# Nanobody mutations at the surface of a Umezawaea PIN domain

The target was a PIN domain-containing protein from Umezawaea.

Target sequence: MSLPRALLLDSSFLVAYERERNPRLAQAVVVQAITTDRPLIVPALSLLAAGLHLNGHHPDLSWVLDDPAGPIDVLTLSATNALETGQQAAQADPPDLVALEVAQIVVEAAGSPIVVMTYEPKLYAGTALHVIDMQPR

Starting nanobody, numbered sequentially along the chain: EVQLVESGGGLVQAGESLRLSCAASGSIANALSAGWYRQPPGKQREGVAAIKQDGSLVYAESVKGRFAISKANAKNTVYLQMNSLRPEDTAVYYCKVKLLSGIYWGQGTQVTVSS

Structure prediction before any mutation:
Amino acid sequence: MSLPRALLLDSSFLVAYERERNPRLAQAVVVQAITTDRPLIVPALSLLAAGLHLNGHHPDLSWVLDDPAGPIDVLTLSATNALETGQQAAQADPPDLVALEVAQIVVEAAGSPIVVMTYEPKLYAGTALHVIDMQPR
Amino acid sequence: EVQLVESGGGLVQAGESLRLSCAASGSIANALSAGWYRQPPGKQREGVAAIKQDGSLVYAESVKGRFAISKANAKNTVYLQMNSLRPEDTAVYYCKVKLLSGIYWGQGTQVTVSS
């Protein structure tokens, strides 16, 4: 039996998770992943970028991440890969926090059976990552 | 692909201790999480304890202060020390490891606590 691909939630998804109200598509994706036992992963730099964008107003994210038995795992930035992540991000002009987020995902998760859930699919152009565009059709 | 094998289960009396082990066939040093679930007779599987990737530890309220989870990366093994066991701790205990490659479960080990 093949394992389902993990859903990797980038900063644009996390901002939408917090701010969407009608409909709450990002929150619905998370609920469905939980009910179908599908892995949910948040890169640490995606969480940091979302936190910066939300300017300290993230009660829904705080609630879902504060659950000690919660369904979402954070992908930490490994010491081994930190310099490589910075080198990858430096290819952007300028190398901003979004570039660092994309670089973490590429360095840490490329080649793994993950799908990036994003409202900004163009950020991943030229990568080998599988991407789902969350924008309305 | 990672295989997980639990051991250390058995029949014990209330108040006694058991140590469960979960040996992984591959590296778990960078696991997103590693932990233990249990399924009591006739009930749904429930989380017991986990180690997150940042090293933080999570316990179900019913086991706090009695159970201790640990991980030995050099041995690719997750442990659950279960102290002050109660009959309600009777369950099949499952190891679960979450990696970027997927979620992996062991086959389970039976723990039975008699009064």
């Amino acid at each position: 039996m093949s394992l389902p691909r993990a859903l990797l939630l980038d900063s644009s998804f996390l901002v939408a998770y917090e701010r969407e109200r009608n409909p709450r598509l990002a929150q619905a994706v998370v609920v469905q992943a939980i009910t179908t036992d599908r892995p949910l992963i948040v890169p640490a730099l995606s969480l940091l970028a979302a936190g910066l964008h939300l300017n300290g107003h993230h009660p829904d994210l705080s609630w879902v991440l504060d659950d000690p038995a919660g369904p979402i795992d954070v992908l930490t930035l490994s010491a081994t890969n930190a310099l490589e992540t910075g080198q990858q991000a430096a290819q952007a002009d300028p190398p901003d926090l979004v570039a660092l987020e994309v670089a973490q995902i590429v360095v840490e998760a490329a080649g793994s059976p993950i799908v990036v859930m994003t409202y900004e699919p163009k950020l991943y152009a030229g990568t080998a990552l599988h991407v789902i565009d969350m924008q309305p059709r | 692909e990672v295989q997980l094998v639990e051991s250390g289960g058995g029949l014990v009396q209330a108040g006694e201790s058991l140590r469960l082990s979960c040996a992984a066939s591959g590296s778990i040093a960078n696991a997103l999480s590693a932990g233990w679930y249990r399924q009591p007779p006739g009930k749904q599987r429930e989380g017991v304890a986990a180690i997150k990737q940042d090293g933080s530890l999570v316990y179900a309220e019913s086991v706090k202060g009695r159970f201790a989870i640990s991980k030995a990366n050099a041995k690719n093994t997750v442990y659950l020390q279960m102290n002050s066991l109660r009959p309600e701790d009777t369950a099949v205990y499952y190891c679960k490891v979450k990696l970027l490659s997927g979620i992996y479960w062991g086959q389970g080990t039976q723990v039975t606590v008699s009064s």

All structures and outcomes here were computed, and the verdicts on binding describe the quality of a predicted interface without support from any experiment.

## The target's D73–T76 stretch and the tip of CDR3

The first variant, Q53S in the binder's CDR2, underperformed the starting design in silico. Q53 had rested against target T76 and formed hydrogen bonds with its side chain and backbone. With serine, the complex could not be placed reliably, perhaps because so short a side chain lacked the reach of an amide.

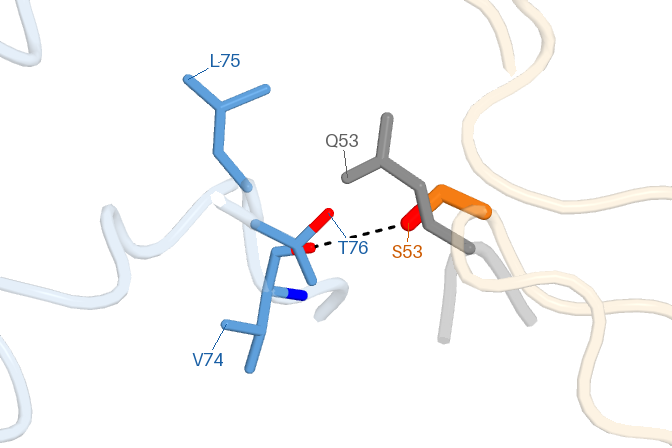
Q53S beside target V74, L75 and T76, with the old side chain in gray, the new one in orange and the target's residues in blue. Here and below, any dashes link polar atoms that lie close in one sampled model; the text goes by what most predictions agree on, which may be fewer bonds.

In CDR1, L32M was predicted to diminish binding relative to the starting design, which remained the current lead. Binder L32 had nestled against target I41, D73 and L75, whereas the methionine variant gave no trustworthy arrangement. Methionine is also hydrophobic, so the loss may have reflected its unbranched, more flexible shape.

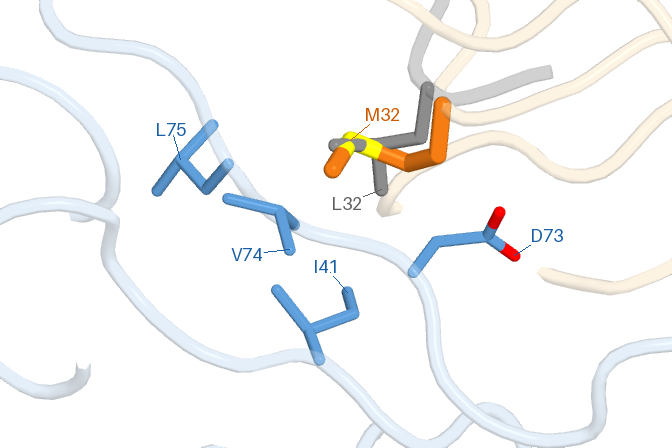
L32M with target I41, D73, V74 and L75.

G102S, in CDR3, was inferior to the current lead by the score. The glycine had only grazed target L3, and with serine the binding mode became uncertain. So slight a contact did not explain the result, although the loop may have needed a backbone conformation that glycine adopts more easily.

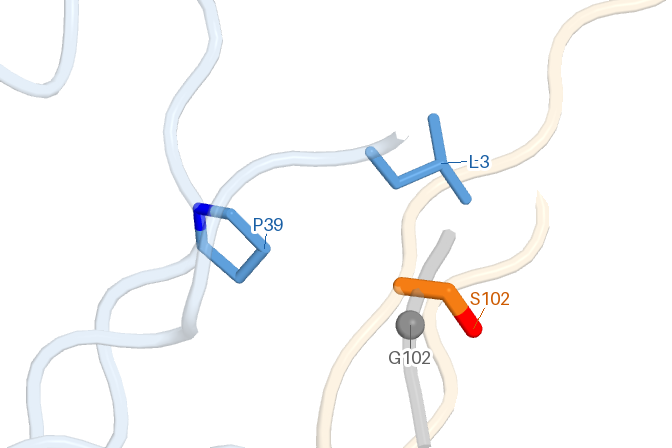
G102S near target L3 and P39.

A different mutation at binder position 32, L32F, was expected to hurt. Leucine's fit against target I41, D73 and L75 gave way to a complex with no dependable placement. Taken with the methionine result, this suggested that the site favored leucine's compact, branched shape over both a flexible chain and a rigid ring.

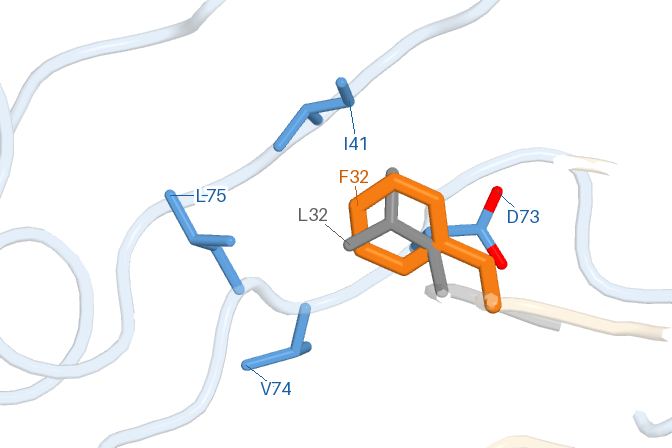
L32F alongside target I41, D73, V74 and L75.

S101T, in CDR3, performed much like the current lead in silico and was not retained. Serine had brushed target L3 and P113, while threonine brushed only P113, and binder I103 gained contact with target D37. The position appeared too peripheral for an extra methyl group to matter.

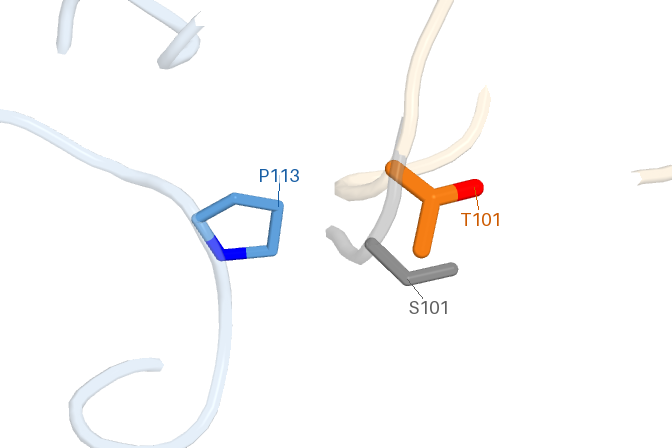
S101T next to target P113.

## Polar side chains facing target D73 and T76

The CDR2 mutation K52N was predicted to diminish binding sharply. Binder K52 had formed a salt bridge with target D73, and the asparagine variant could not be positioned with any certainty. Asparagine is shorter and neutral, so lost reach, lost charge or both could have been responsible.

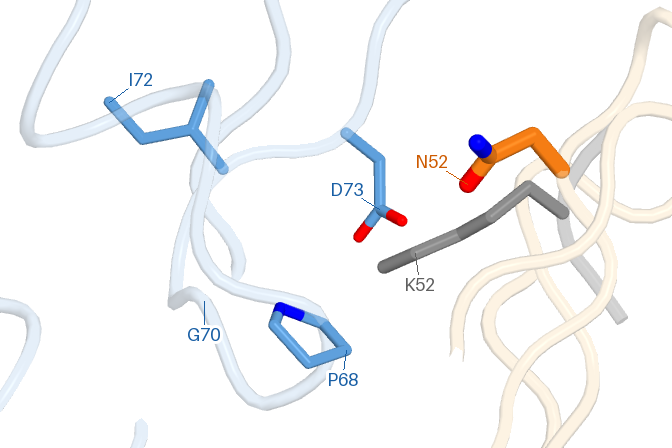
K52N among target P68, G70, I72 and D73.

K98S, in CDR3, outperformed the starting design in silico and became the current lead. The lysine had lain against target P39 and D73, with a hydrogen bond to the L40 backbone and a salt bridge to D73. Serine made only a hydrogen bond to D73, and the salt bridge from binder K52 also disappeared. The contacts alone did not account for the gain, but a small polar residue may have fitted this space with less crowding. The result also implied that lysine's value at position 52 went beyond its salt bridge.

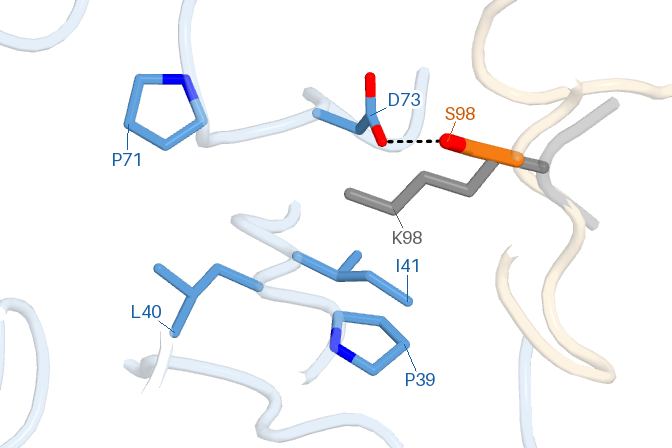
K98S with target P39, L40, I41, P71 and D73.

D54E, in CDR2, left predicted binding essentially unchanged and was set aside. Aspartate and glutamate each made only glancing contact with target T76. The longer side chain kept the same charge and found no new partner.

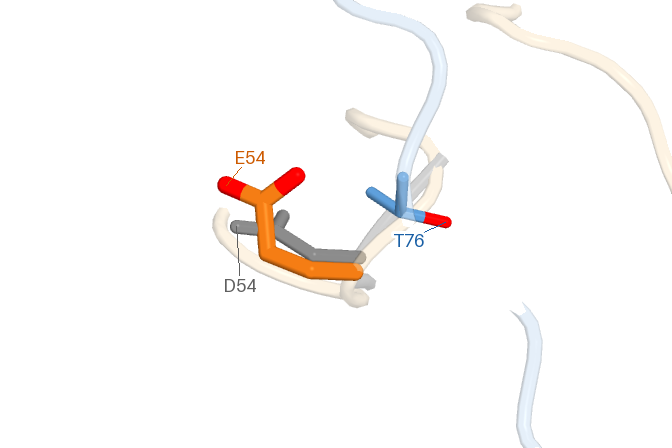
D54E beside target T76.

## CDR3 around target I41

The CDR3 mutation L100Y was superior by the score, making K98S/L100Y the current lead. In the preceding lead, leucine had leaned on target A109, whereas tyrosine spread across target I41, S112, P113 and I114. Its broad ring probably covered this largely nonpolar patch more fully. Elsewhere, binder D54 settled against target T76 and binder I103 against target D37, while binder L32 lost contact with target L75 and binder Q53 no longer lay closely against T76.

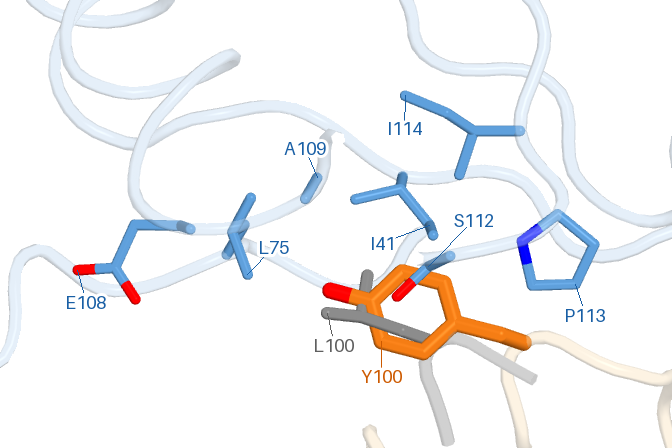
L100Y amid target I41, L75, E108, A109, S112, P113 and I114.

S98F was expected to hurt severely and was discarded. The mutation removed serine's hydrogen bond to target D73, and no credible complex emerged. Since lysine had been accommodated here and serine had been preferred, a rigid, nonpolar ring was probably both too bulky and a poor neighbor for the aspartate.

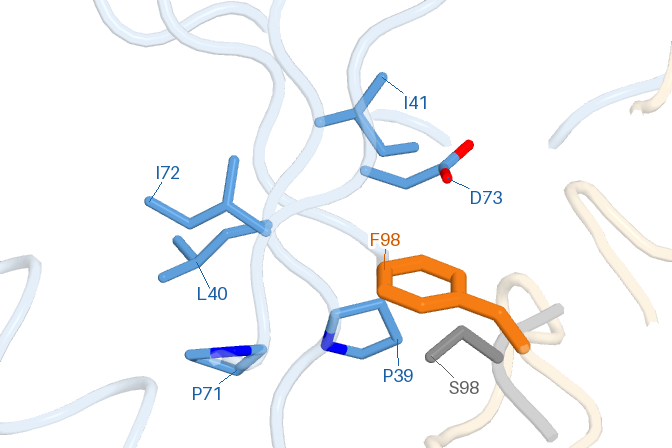
S98F surrounded by target P39, L40, I41, P71, I72 and D73.

## The target segment from P68 to T76

K96F, at the base of CDR3, was about level with the current lead by the score and was not adopted. Lysine had skimmed target A69 and G70, and phenylalanine skimmed only A69. Elsewhere, binder K52 regained its salt bridge to target D73, binder D54 traded close contact with target T76 for a hydrogen bond, and binder I103 formed a backbone-to-backbone hydrogen bond with target D37. Hydrogen bonds from binder Q53 to the T76 backbone and from binder S98 to D73 were lost, so the changes may have offset one another.

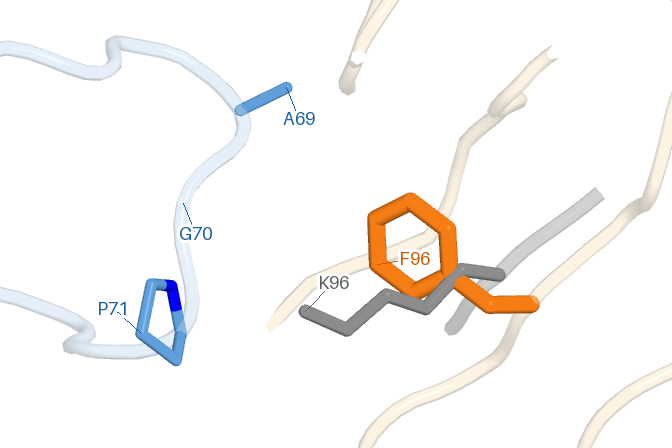
K96F near target A69, G70 and P71.

In CDR2, Y59F was expected neither to help nor to hurt, and the current lead stood. Both rings made only marginal contact with target P68, suggesting that the tyrosine hydroxyl contributed little to the interface.

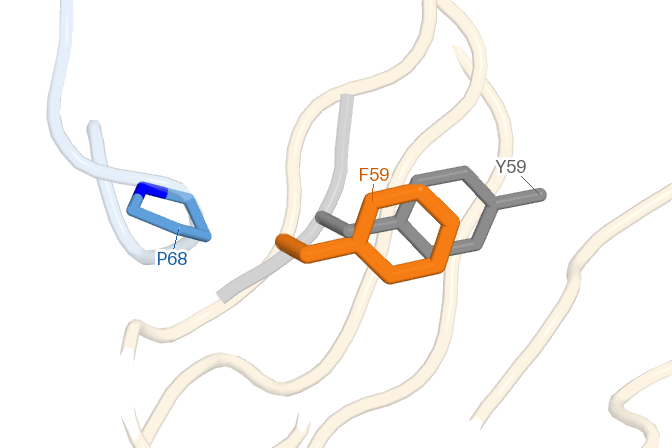
Y59F next to target P68.

Q53N roughly matched the current lead in silico and was not carried forward. By this stage, binder Q53 lay against target L75 and formed a hydrogen bond with the T76 backbone. Asparagine preserved these interactions and added hydrogen bonds to the target's V74 backbone and T76 side chain, without predicted benefit. Either amide seemed acceptable, unlike serine, although serine had been tried in an earlier background.

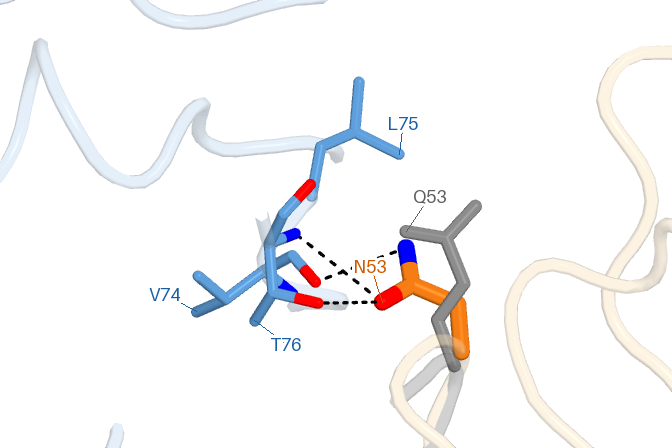
Q53N with target V74, L75 and T76.

## The target loop at D37 and P39

The CDR3 mutation I103V was predicted to boost binding substantially, and K98S/L100Y/I103V became the current lead. Isoleucine had sat against target D37 and P39. Valine kept that fit and added a backbone-to-backbone hydrogen bond with D37, while binder Q53 lost its bond to the target's T76 backbone. Being shorter by one carbon, valine may have let the main chains settle closer together. The new bond was unlikely to be the whole explanation, because it had also appeared in the K96F variant without a net gain.

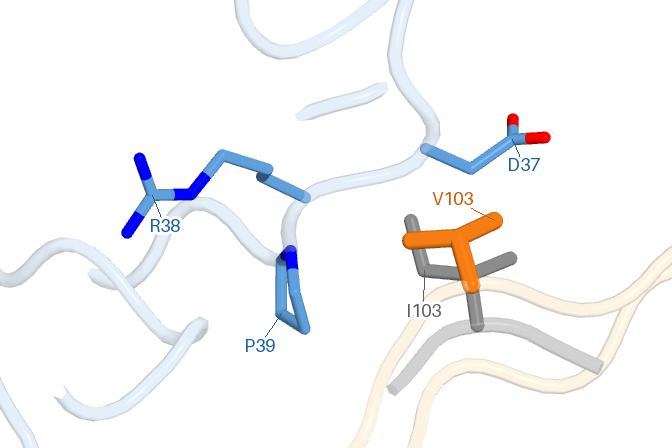
I103V against target D37, R38 and P39.

V103K underperformed the current lead in silico by a wide margin. Lysine still touched target D37 and formed a hydrogen bond with the target's P71 backbone, and binder Q53 recovered its bond to the target's T76 backbone. However, valine's main-chain bond to D37 and its contact with target P39 were gone. Despite the nearby aspartate, the site appeared to favor a compact hydrophobic residue over a long, positively charged one.

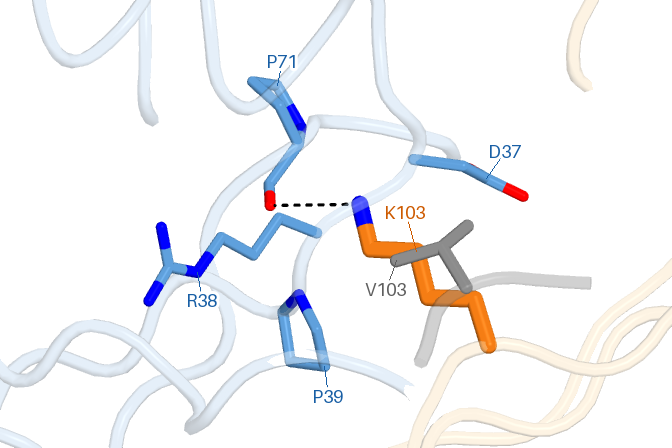
V103K with target D37, R38, P39 and P71.

## The interface as a whole

The best design overall was K98S/L100Y/I103V, which was far superior to the starting nanobody by the score and had a confidently predicted interface.

Final sequence: EVQLVESGGGLVQAGESLRLSCAASGSIANALSAGWYRQPPGKQREGVAAIKQDGSLVYAESVKGRFAISKANAKNTVYLQMNSLRPEDTAVYYCKVSLYSGVYWGQGTQVTVSS

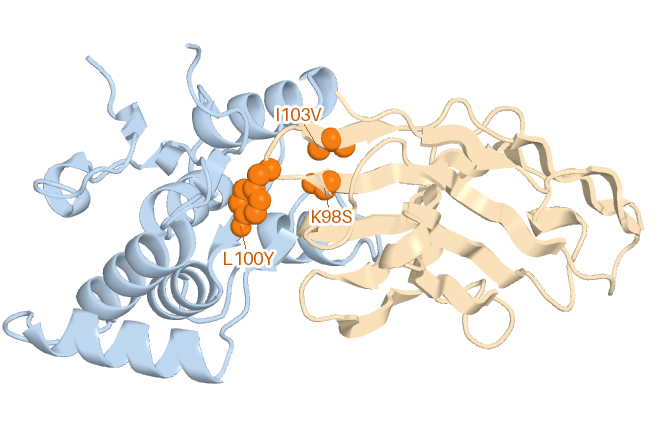
The whole final complex, with the target in pale blue, the binder in pale orange and the side chains that differ from the start as orange spheres.

In the final model, binder L32 and Y100 both met target I41, with L32 also touching D73 and Y100 extending to S112 and I114. Binder V103 lay on target D37 and P39, and hydrogen bonds joined binder W105 to target D37 and binder S33 to target D73. Along the target's P68–G70 loop, binder K52, Y37 and K96 formed hydrogen bonds with the backbone of P68, A69 and G70, respectively, while binder V58 and A50 supplied nonpolar contact.

The predictions favored a binder with leucine at position 32, a broad aromatic ring at 100 and a small, branched hydrophobic side chain at 103. They also favored a small polar residue at 98, although S98 no longer bonded to target D73 in the final model, along with lysine at 52, an amide at 53 and glycine at 102. Binder positions 54, 59, 96 and 101 tolerated the mutations tried without benefiting from them. The computed outcomes argued most strongly against asparagine at 52, phenylalanine at 98 and lysine at 103, and also against methionine or phenylalanine at 32 and serine at 53 or 102. Overall, they favored side chains whose size and shape suited each site over the simple addition of salt bridges or hydrogen bonds.